A binding site made mostly of loops poses a mixed chemical problem. The loops present greasy side chains alongside polar groups and exposed backbone, and a binder has to cover the former while replacing any hydrogen bonds to water that it takes from the latter. Here the site belongs to a DUF4468 domain-containing protein from Bacteroidota, and the binder is a helical minibinder of 63 residues. Every structure and outcome below is computed, and none is measured.

Target sequence: MTKVSLLVFLFIVPYLSYSQDFIEKVDGEETFFEYIATFDSSMTQSKLFSMFQVNLMKTYKGTLIPSDIINEGEGRIFAKCKSKKLKYDNGIIKDGGFFGYNIHVITRDGKAKIVVNNIDYVAGEMIHMKSGTKFTSEQPDNWTKSALWNNQSKKEWAKMKDQFRNEINIILKELIKVDKTISDDF

Starting binder: SLDEIEDALKRSLHNYEIVSAAKYDYALATGRKGDAAKVKATLQSVMPQYKKQLDIIDELKAQ

Backbone model:
Amino acid sequence: MTKVSLLVFLFIVPYLSYSQDFIEKVDGEETFFEYIATFDSSMTQSKLFSMFQVNLMKTYKGTLIPSDIINEGEGRIFAKCKSKKLKYDNGIIKDGGFFGYNIHVITRDGKAKIVVNNIDYVAGEMIHMKSGTKFTSEQPDNWTKSALWNNQSKKEWAKMKDQFRNEINIILKELIKVDKTISDDF
Amino acid sequence: SLDEIEDALKRSLHNYEIVSAAKYDYALATGRKGDAAKVKATLQSVMPQYKKQLDIIDELKAQ
Repeated sequence: MTKVSLLVFLFIVPYLSYSQDFIEKVDGEETFFEYIATFDSSMTQSKLFSMFQVNLMKTYKGTLIPSDIINEGEGRIFAKCKSKKLKYDNGIIKDGGFFGYNIHVITRDGKAKIVVNNIDYVAGEMIHMKSGTKFTSEQPDNWTKSALWNNQSKKEWAKMKDQFRNEINIILKELIKVDKTISDDF
Repeated sequence: SLDEIEDALKRSLHNYEIVSAAKYDYALATGRKGDAAKVKATLQSVMPQYKKQLDIIDELKAQ
């Protein structure tokens, strides 16, 4: 009895440790992030659509206006977004810029698809990186291709991409939250 | 203002880094490895001074 219970617990624990993170994908030279969320069958497309509209406004409070959120019809939402300021650190913390991106939410009965795409790097003013470096690139596109800082630039580029990955995964968790504070029964 | 001083220090460092990179690359391109090493060492020696000044400004802004 105890040995069987321990074995079942060990198999269940690995499955429960998978996080609610985007799956990073590449199509050609473009990176995109995708997640399929599942919900209780009572969560109709209409309910999920309304939930995601509210959650987008809450998540991006003060940075999205109603015109930034586009109802594409058929339970689809589109928004143009900017990441938080990226940190560049070469011994001095500098403004690394930000990633512009699009977020898409497609709702169906009991499920939704969330996509982050059209990732566009906008470089900070006082760093050596160019805007427009592809997210797939392991190397930043620099204004000056100097042997003096190539390794440092590569390191900071990788860190800035990770800052973005961490941010969108936090956003994902906020977008898929179901608010159960108000009963439908009255 | 403290924000203006902070910005001026960051711009000064940025300009210094650009000039250092140009000198470093030129020294390497002309086979003068000793000169390139001096450029790098000089940049490394001033970075702590910029860091110290910026840290003092950050402390003053937190008051």

The binder's first helix meets the target around Met126, Asn90 and Ser146, while its second helix touches the target's Ile92 and Leu148. Throughout, residues numbered 90 and above are the target's, and the others are the binder's. Each variant is compared with the baseline, the best design so far.

When Glu17→Asp and Lys40→Leu are introduced into the starting design, predicted binding is weakened. In the first helix, Glu17 hydrogen-bonds to Asn90 and forms a salt bridge with Lys94, whereas the shorter aspartate engages His128 and Trp149. In the second helix, Leu40 rests on Leu148 as the lysine does. Losing glutamate's reach is a plausible cost, but other contacts also shift and the substitutions are not separated. Neither is kept.

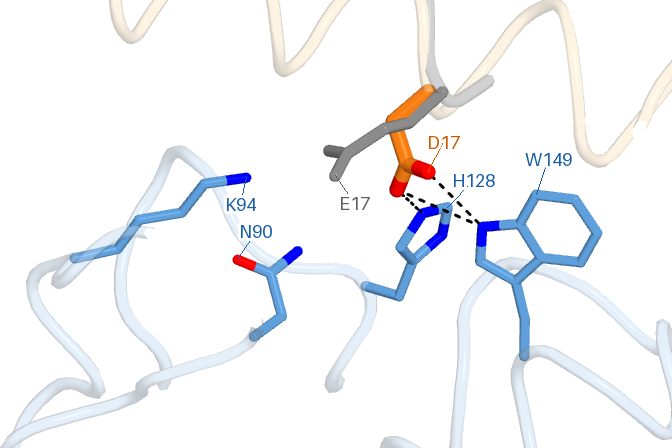
Glu17→Asp near Asn90, Lys94, His128 and Trp149, with the old side chain gray, the new one orange and target residues blue. Throughout, dashed lines are the polar contacts of just the one model drawn; only those that persist from model to model count as bonds in the text.

Tyr24→Leu renders the binder less potent in the prediction and is dropped. The tyrosine, late in the first helix, covers Ala147 and Leu148. Leucine reaches only Leu148, and neighbouring Asp25 loses its hydrogen bond to the Ala147 backbone. A broad ring seems to suit this loop better than a short, branched chain.

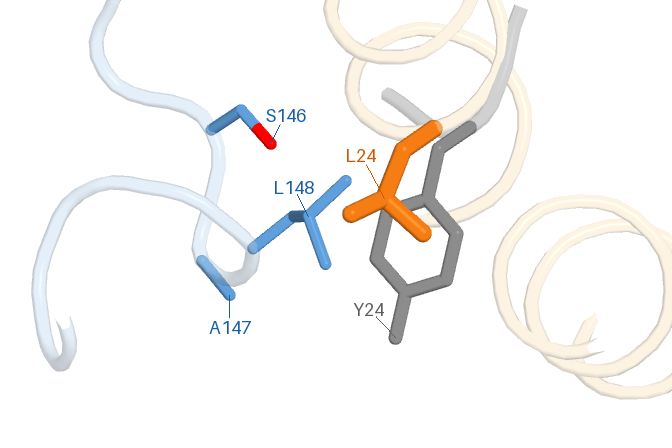
Tyr24→Leu beside the target's Ser146, Ala147 and Leu148.

The Tyr24→Phe variant is predicted to bind about as well as the baseline, so tyrosine stays. Phenylalanine preserves the packing against Ala147 and Leu148, suggesting that the ring does the work and the hydroxyl adds little.

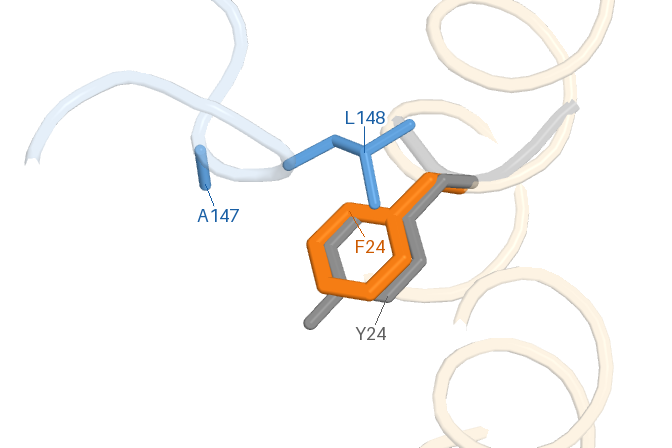
Tyr24→Phe beside the target's Ala147 and Leu148.

When His14→Leu and Ala21→Gly are introduced into the first helix, modelled binding is improved. Leucine gives up histidine's hydrogen bond to the Met126 backbone but still lies against Met126, Ile127 and His128, a patch that plausibly welcomes a nonpolar partner. Glycine trades alanine's packing on Leu148 and Trp149 for a backbone hydrogen bond to Ser146, perhaps because the helix can approach more closely. Elsewhere, Glu17 gains a hydrogen bond to His128, Ile18 meets Thr144 and Leu43 meets Leu148. The credit cannot be divided, and both substitutions enter the baseline.

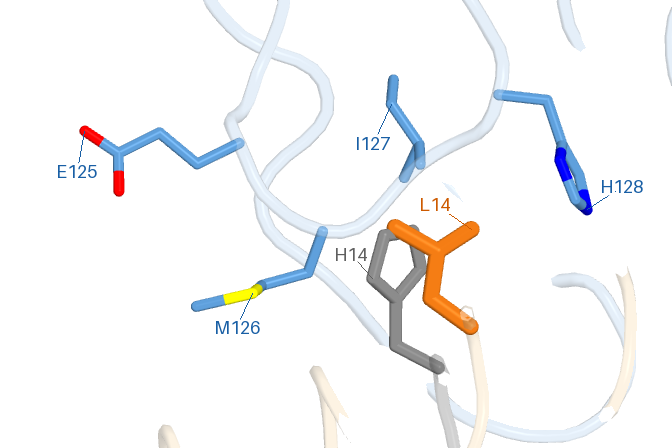
His14→Leu among the target's Glu125, Met126, Ile127 and His128.

Tyr24→Trp with Tyr50→Phe makes the binder far less potent by computation, and both are discarded. Tryptophan still covers Ala147 and Leu148, and position 50 in the second helix only grazes Ile92 with either ring. Glu17 and Leu43 pick up Trp149, while Leu54 leaves Ile92. The bulkier indole may shift the binder, but these contacts do not explain so large a loss.

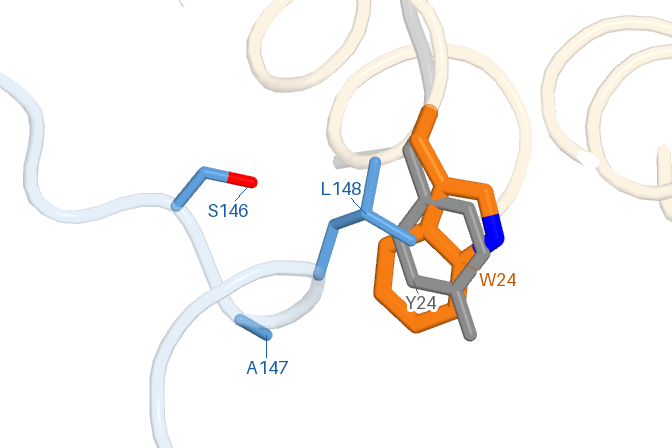
Tyr24→Trp beside the target's Ser146, Ala147 and Leu148.

The Leu13→Met variant is expected to bind much more weakly, so leucine remains. In this baseline, Leu13 of the first helix merely brushes Ile92 and Lys94, yet with methionine the binder cannot be placed reliably on the target. Such light contacts leave the severity unexplained.

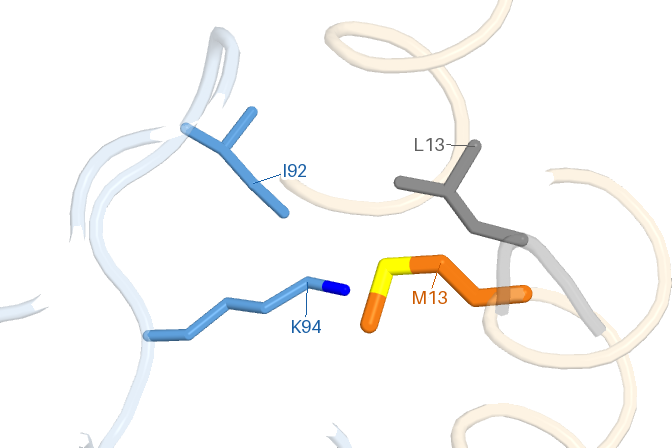
Leu13→Met near the target's Ile92 and Lys94.

When Asp25→Lys is introduced, predicted binding is sharply weakened, and the baseline stands. The aspartate, in the first helix, sits against Ser146 and hydrogen-bonds to both that residue and the Ala147 backbone. The lysine variant has no dependable bound structure. A carboxylate can accept hydrogen bonds from a hydroxyl or a backbone NH, while lysine's ammonium group can only donate, which probably leaves this loop unsatisfied.

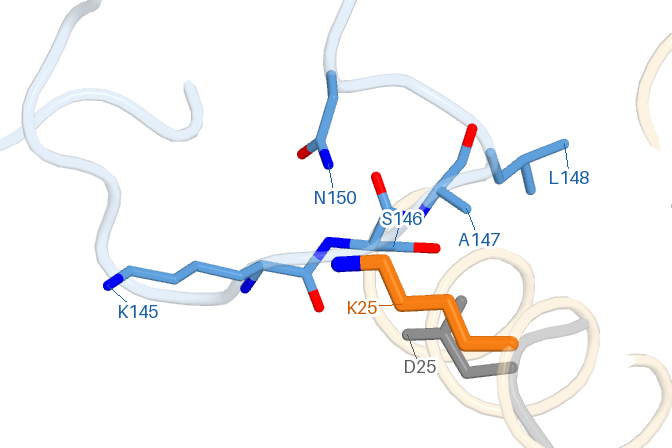
Asp25→Lys laid onto the baseline's pose, near the target's Lys145, Ser146, Ala147 and Leu148.

Glu17→Pro renders the modelled binder far less potent and is not kept. Glutamate here links Asn90, His128 and Lys94, and with proline the binding geometry becomes uncertain. Proline offers none of that polar chemistry and, lacking a backbone NH, may also distort the helix.

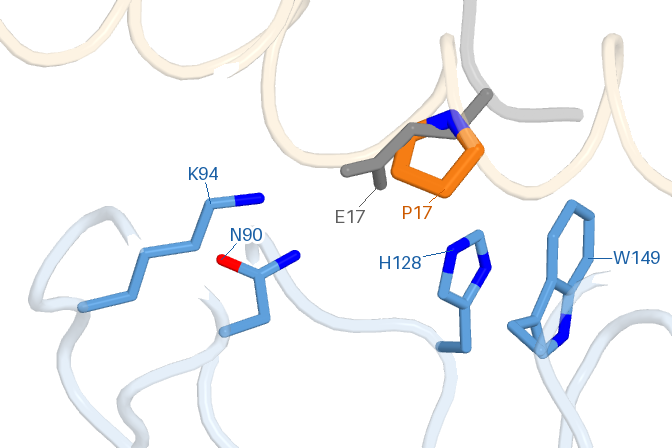
Glu17→Pro laid onto the baseline's pose, among the target's Asn90, Lys94, His128 and Trp149.

The Glu17→Leu variant is predicted to bind much more weakly, and glutamate stays. No convincing complex emerges, although leucine is comfortable in helices. Helix disruption is therefore unlikely to be the whole story here. What aspartate, proline and leucine appear to share is a failure to pair with Asn90 and Lys94.

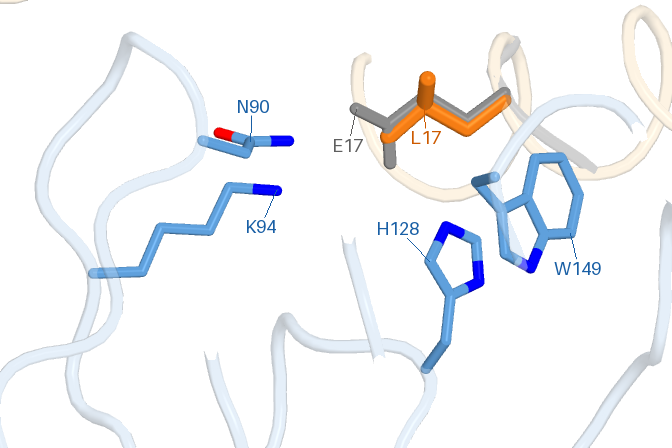
Glu17→Leu laid onto the baseline's pose, among the target's Asn90, Lys94, His128 and Trp149.

With Ile18→Thr in the first helix, computed binding improves, and this becomes the baseline. Isoleucine leans on Thr144, whereas threonine lies against Trp143 and hydrogen-bonds to His128, which Glu17 releases. Threonine keeps a branched shape while adding a hydroxyl, a likely advantage where a polar histidine sits beside a large aromatic surface.

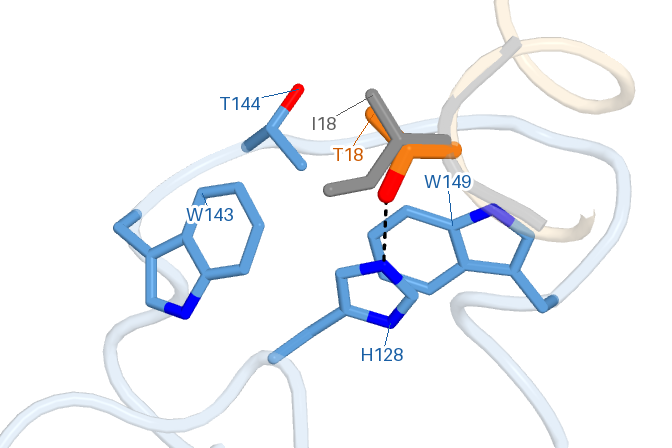
Ile18→Thr among the target's His128, Trp143, Thr144 and Trp149.

Asp25→Leu leaves the binder far less potent in the prediction, so aspartate is retained. Leucine's side chain cannot make the hydrogen bonds to Ser146 and the Ala147 backbone, and no reliable docking arrangement is found. Since a neutral replacement also fares badly, lysine's positive charge is probably not its only fault; both lack an acceptor.

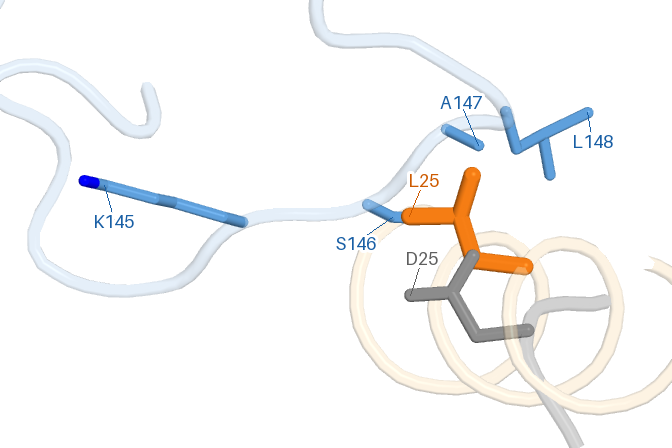
Asp25→Leu laid onto the baseline's pose, near the target's Lys145, Ser146, Ala147 and Leu148.

The Leu54→His variant is expected to bind more weakly and is set aside. Either side chain reaches Ile92 from the second helix, so the contacts alone do not distinguish them. The more polar imidazole may be a poorer partner for isoleucine's hydrocarbon surface.

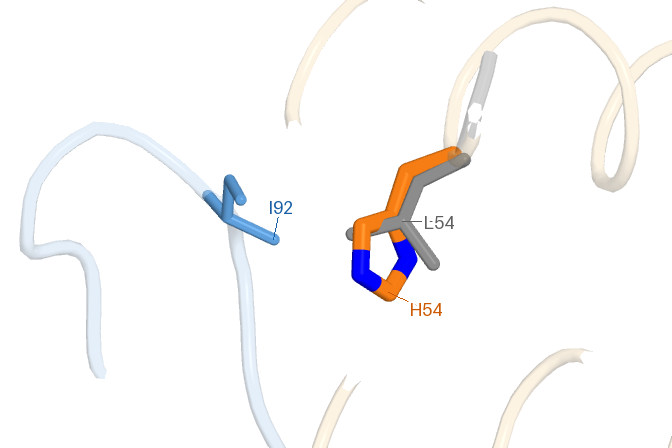
Leu54→His beside the target's Ile92.

When Arg11→Phe and Lys51→Val are introduced, predicted binding falls steeply, and neither is carried forward. In the baseline, Arg11 of the first helix rests on Met126, and Lys51 of the second skims Gly91 and Ile92. The variant's placement is unresolved. Both substitutions exchange long, charged side chains for hydrophobic ones, and valine is a weaker helix former, but the cause cannot be assigned.

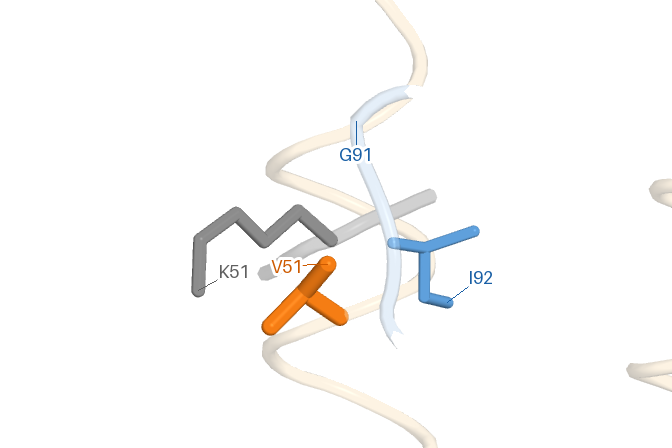
Lys51→Val near the target's Gly91 and Ile92.

Tyr24→Met with Leu54→Lys renders the binder much less potent by computation, leaving the baseline unchanged. The pair removes the ring over Ala147 and Leu148 and puts a charge where leucine meets Ile92. Either could hurt, in keeping with earlier variants at these positions, but there is no trustworthy complex to inspect.

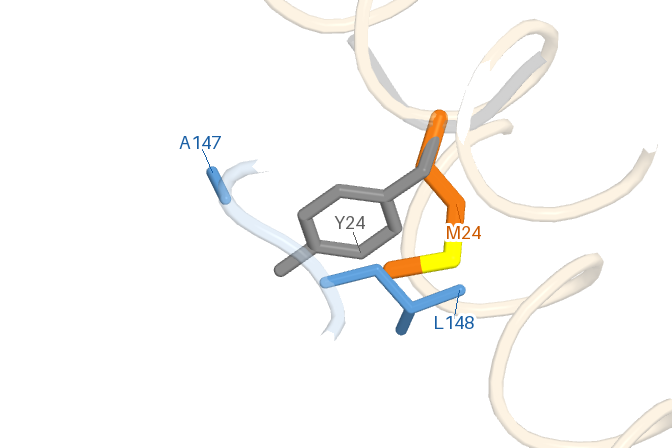
Tyr24→Met laid onto the baseline's pose, beside the target's Ala147 and Leu148.

The Lys10→Tyr variant is predicted to bind more strongly and becomes the baseline. Lysine, early in the first helix, contacts Met126. Tyrosine keeps that contact, lies against Lys94 and hydrogen-bonds to the backbone of Ile93 in a target strand. Its rigid ring and hydroxyl seem well suited to bridging loop and strand, and removing a positive charge near Lys94 may help. Leu13 also settles against Lys94, while Asp7 leaves Met126 and Leu54 leaves Ile92.

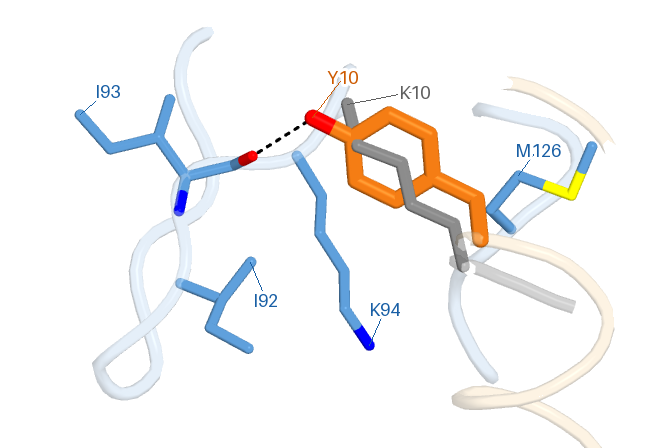
Lys10→Tyr among the target's Ile92, Ile93, Lys94 and Met126.

When Leu13→Tyr and Tyr50→Leu are introduced, modelled binding is greatly weakened, and both are dropped. In the baseline, Leu13 nestles against Ile92 and Lys94, while Tyr50 hardly reaches Ile92. The variant has no well-defined position on the target. Together with the methionine result, this hints that position 13 favors leucine's shape, although the loss of Tyr50 may contribute.

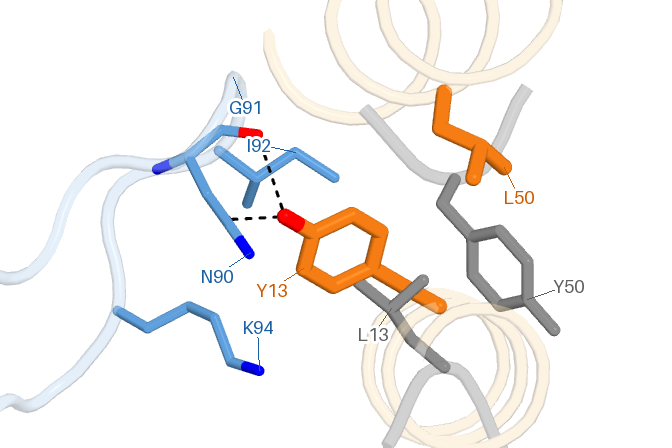
Leu13→Tyr and Tyr50→Leu near the target's Asn90, Gly91, Ile92 and Lys94.

The best design overall carries Lys10→Tyr, His14→Leu, Ile18→Thr and Ala21→Gly. Its interface is modelled with confidence, and it is predicted to bind far better than the starting design.

Final binder: SLDEIEDALYRSLLNYETVSGAKYDYALATGRKGDAAKVKATLQSVMPQYKKQLDIIDELKAQ

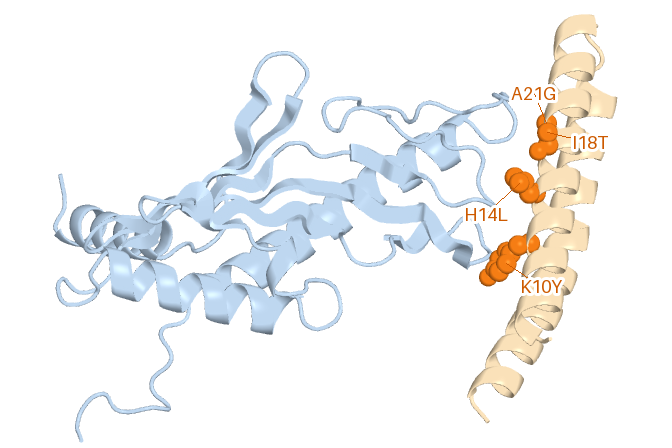
The whole final complex, with the target pale blue, the binder pale orange and the side chains that differ from the start shown as orange spheres.

For this target, the predictions favor a first helix that intersperses nonpolar packing with well-placed polar groups. The polar positions are Tyr10 for the Ile93 backbone, Glu17 for Asn90 and Lys94, Thr18 for His128, and Asp25 for Ser146 and the Ala147 backbone. For packing, they favor Leu13 against Ile92 and Lys94, and tyrosine or phenylalanine at position 24 over Ala147 and Leu148. Leu14 on the Met126 loop and Gly21 beside Ser146 are supported as a pair. The second helix adds cover, with Lys40 on Leu148 and Met47 and Lys51 on Ile92.

The predictions argue against removing the carboxylates at positions 17 and 25, giving up the ring at 24, or replacing leucine with methionine at 13 or histidine at 54. Shortening Glu17 and enlarging Tyr24 to tryptophan also look unfavorable, though each appears only alongside another substitution.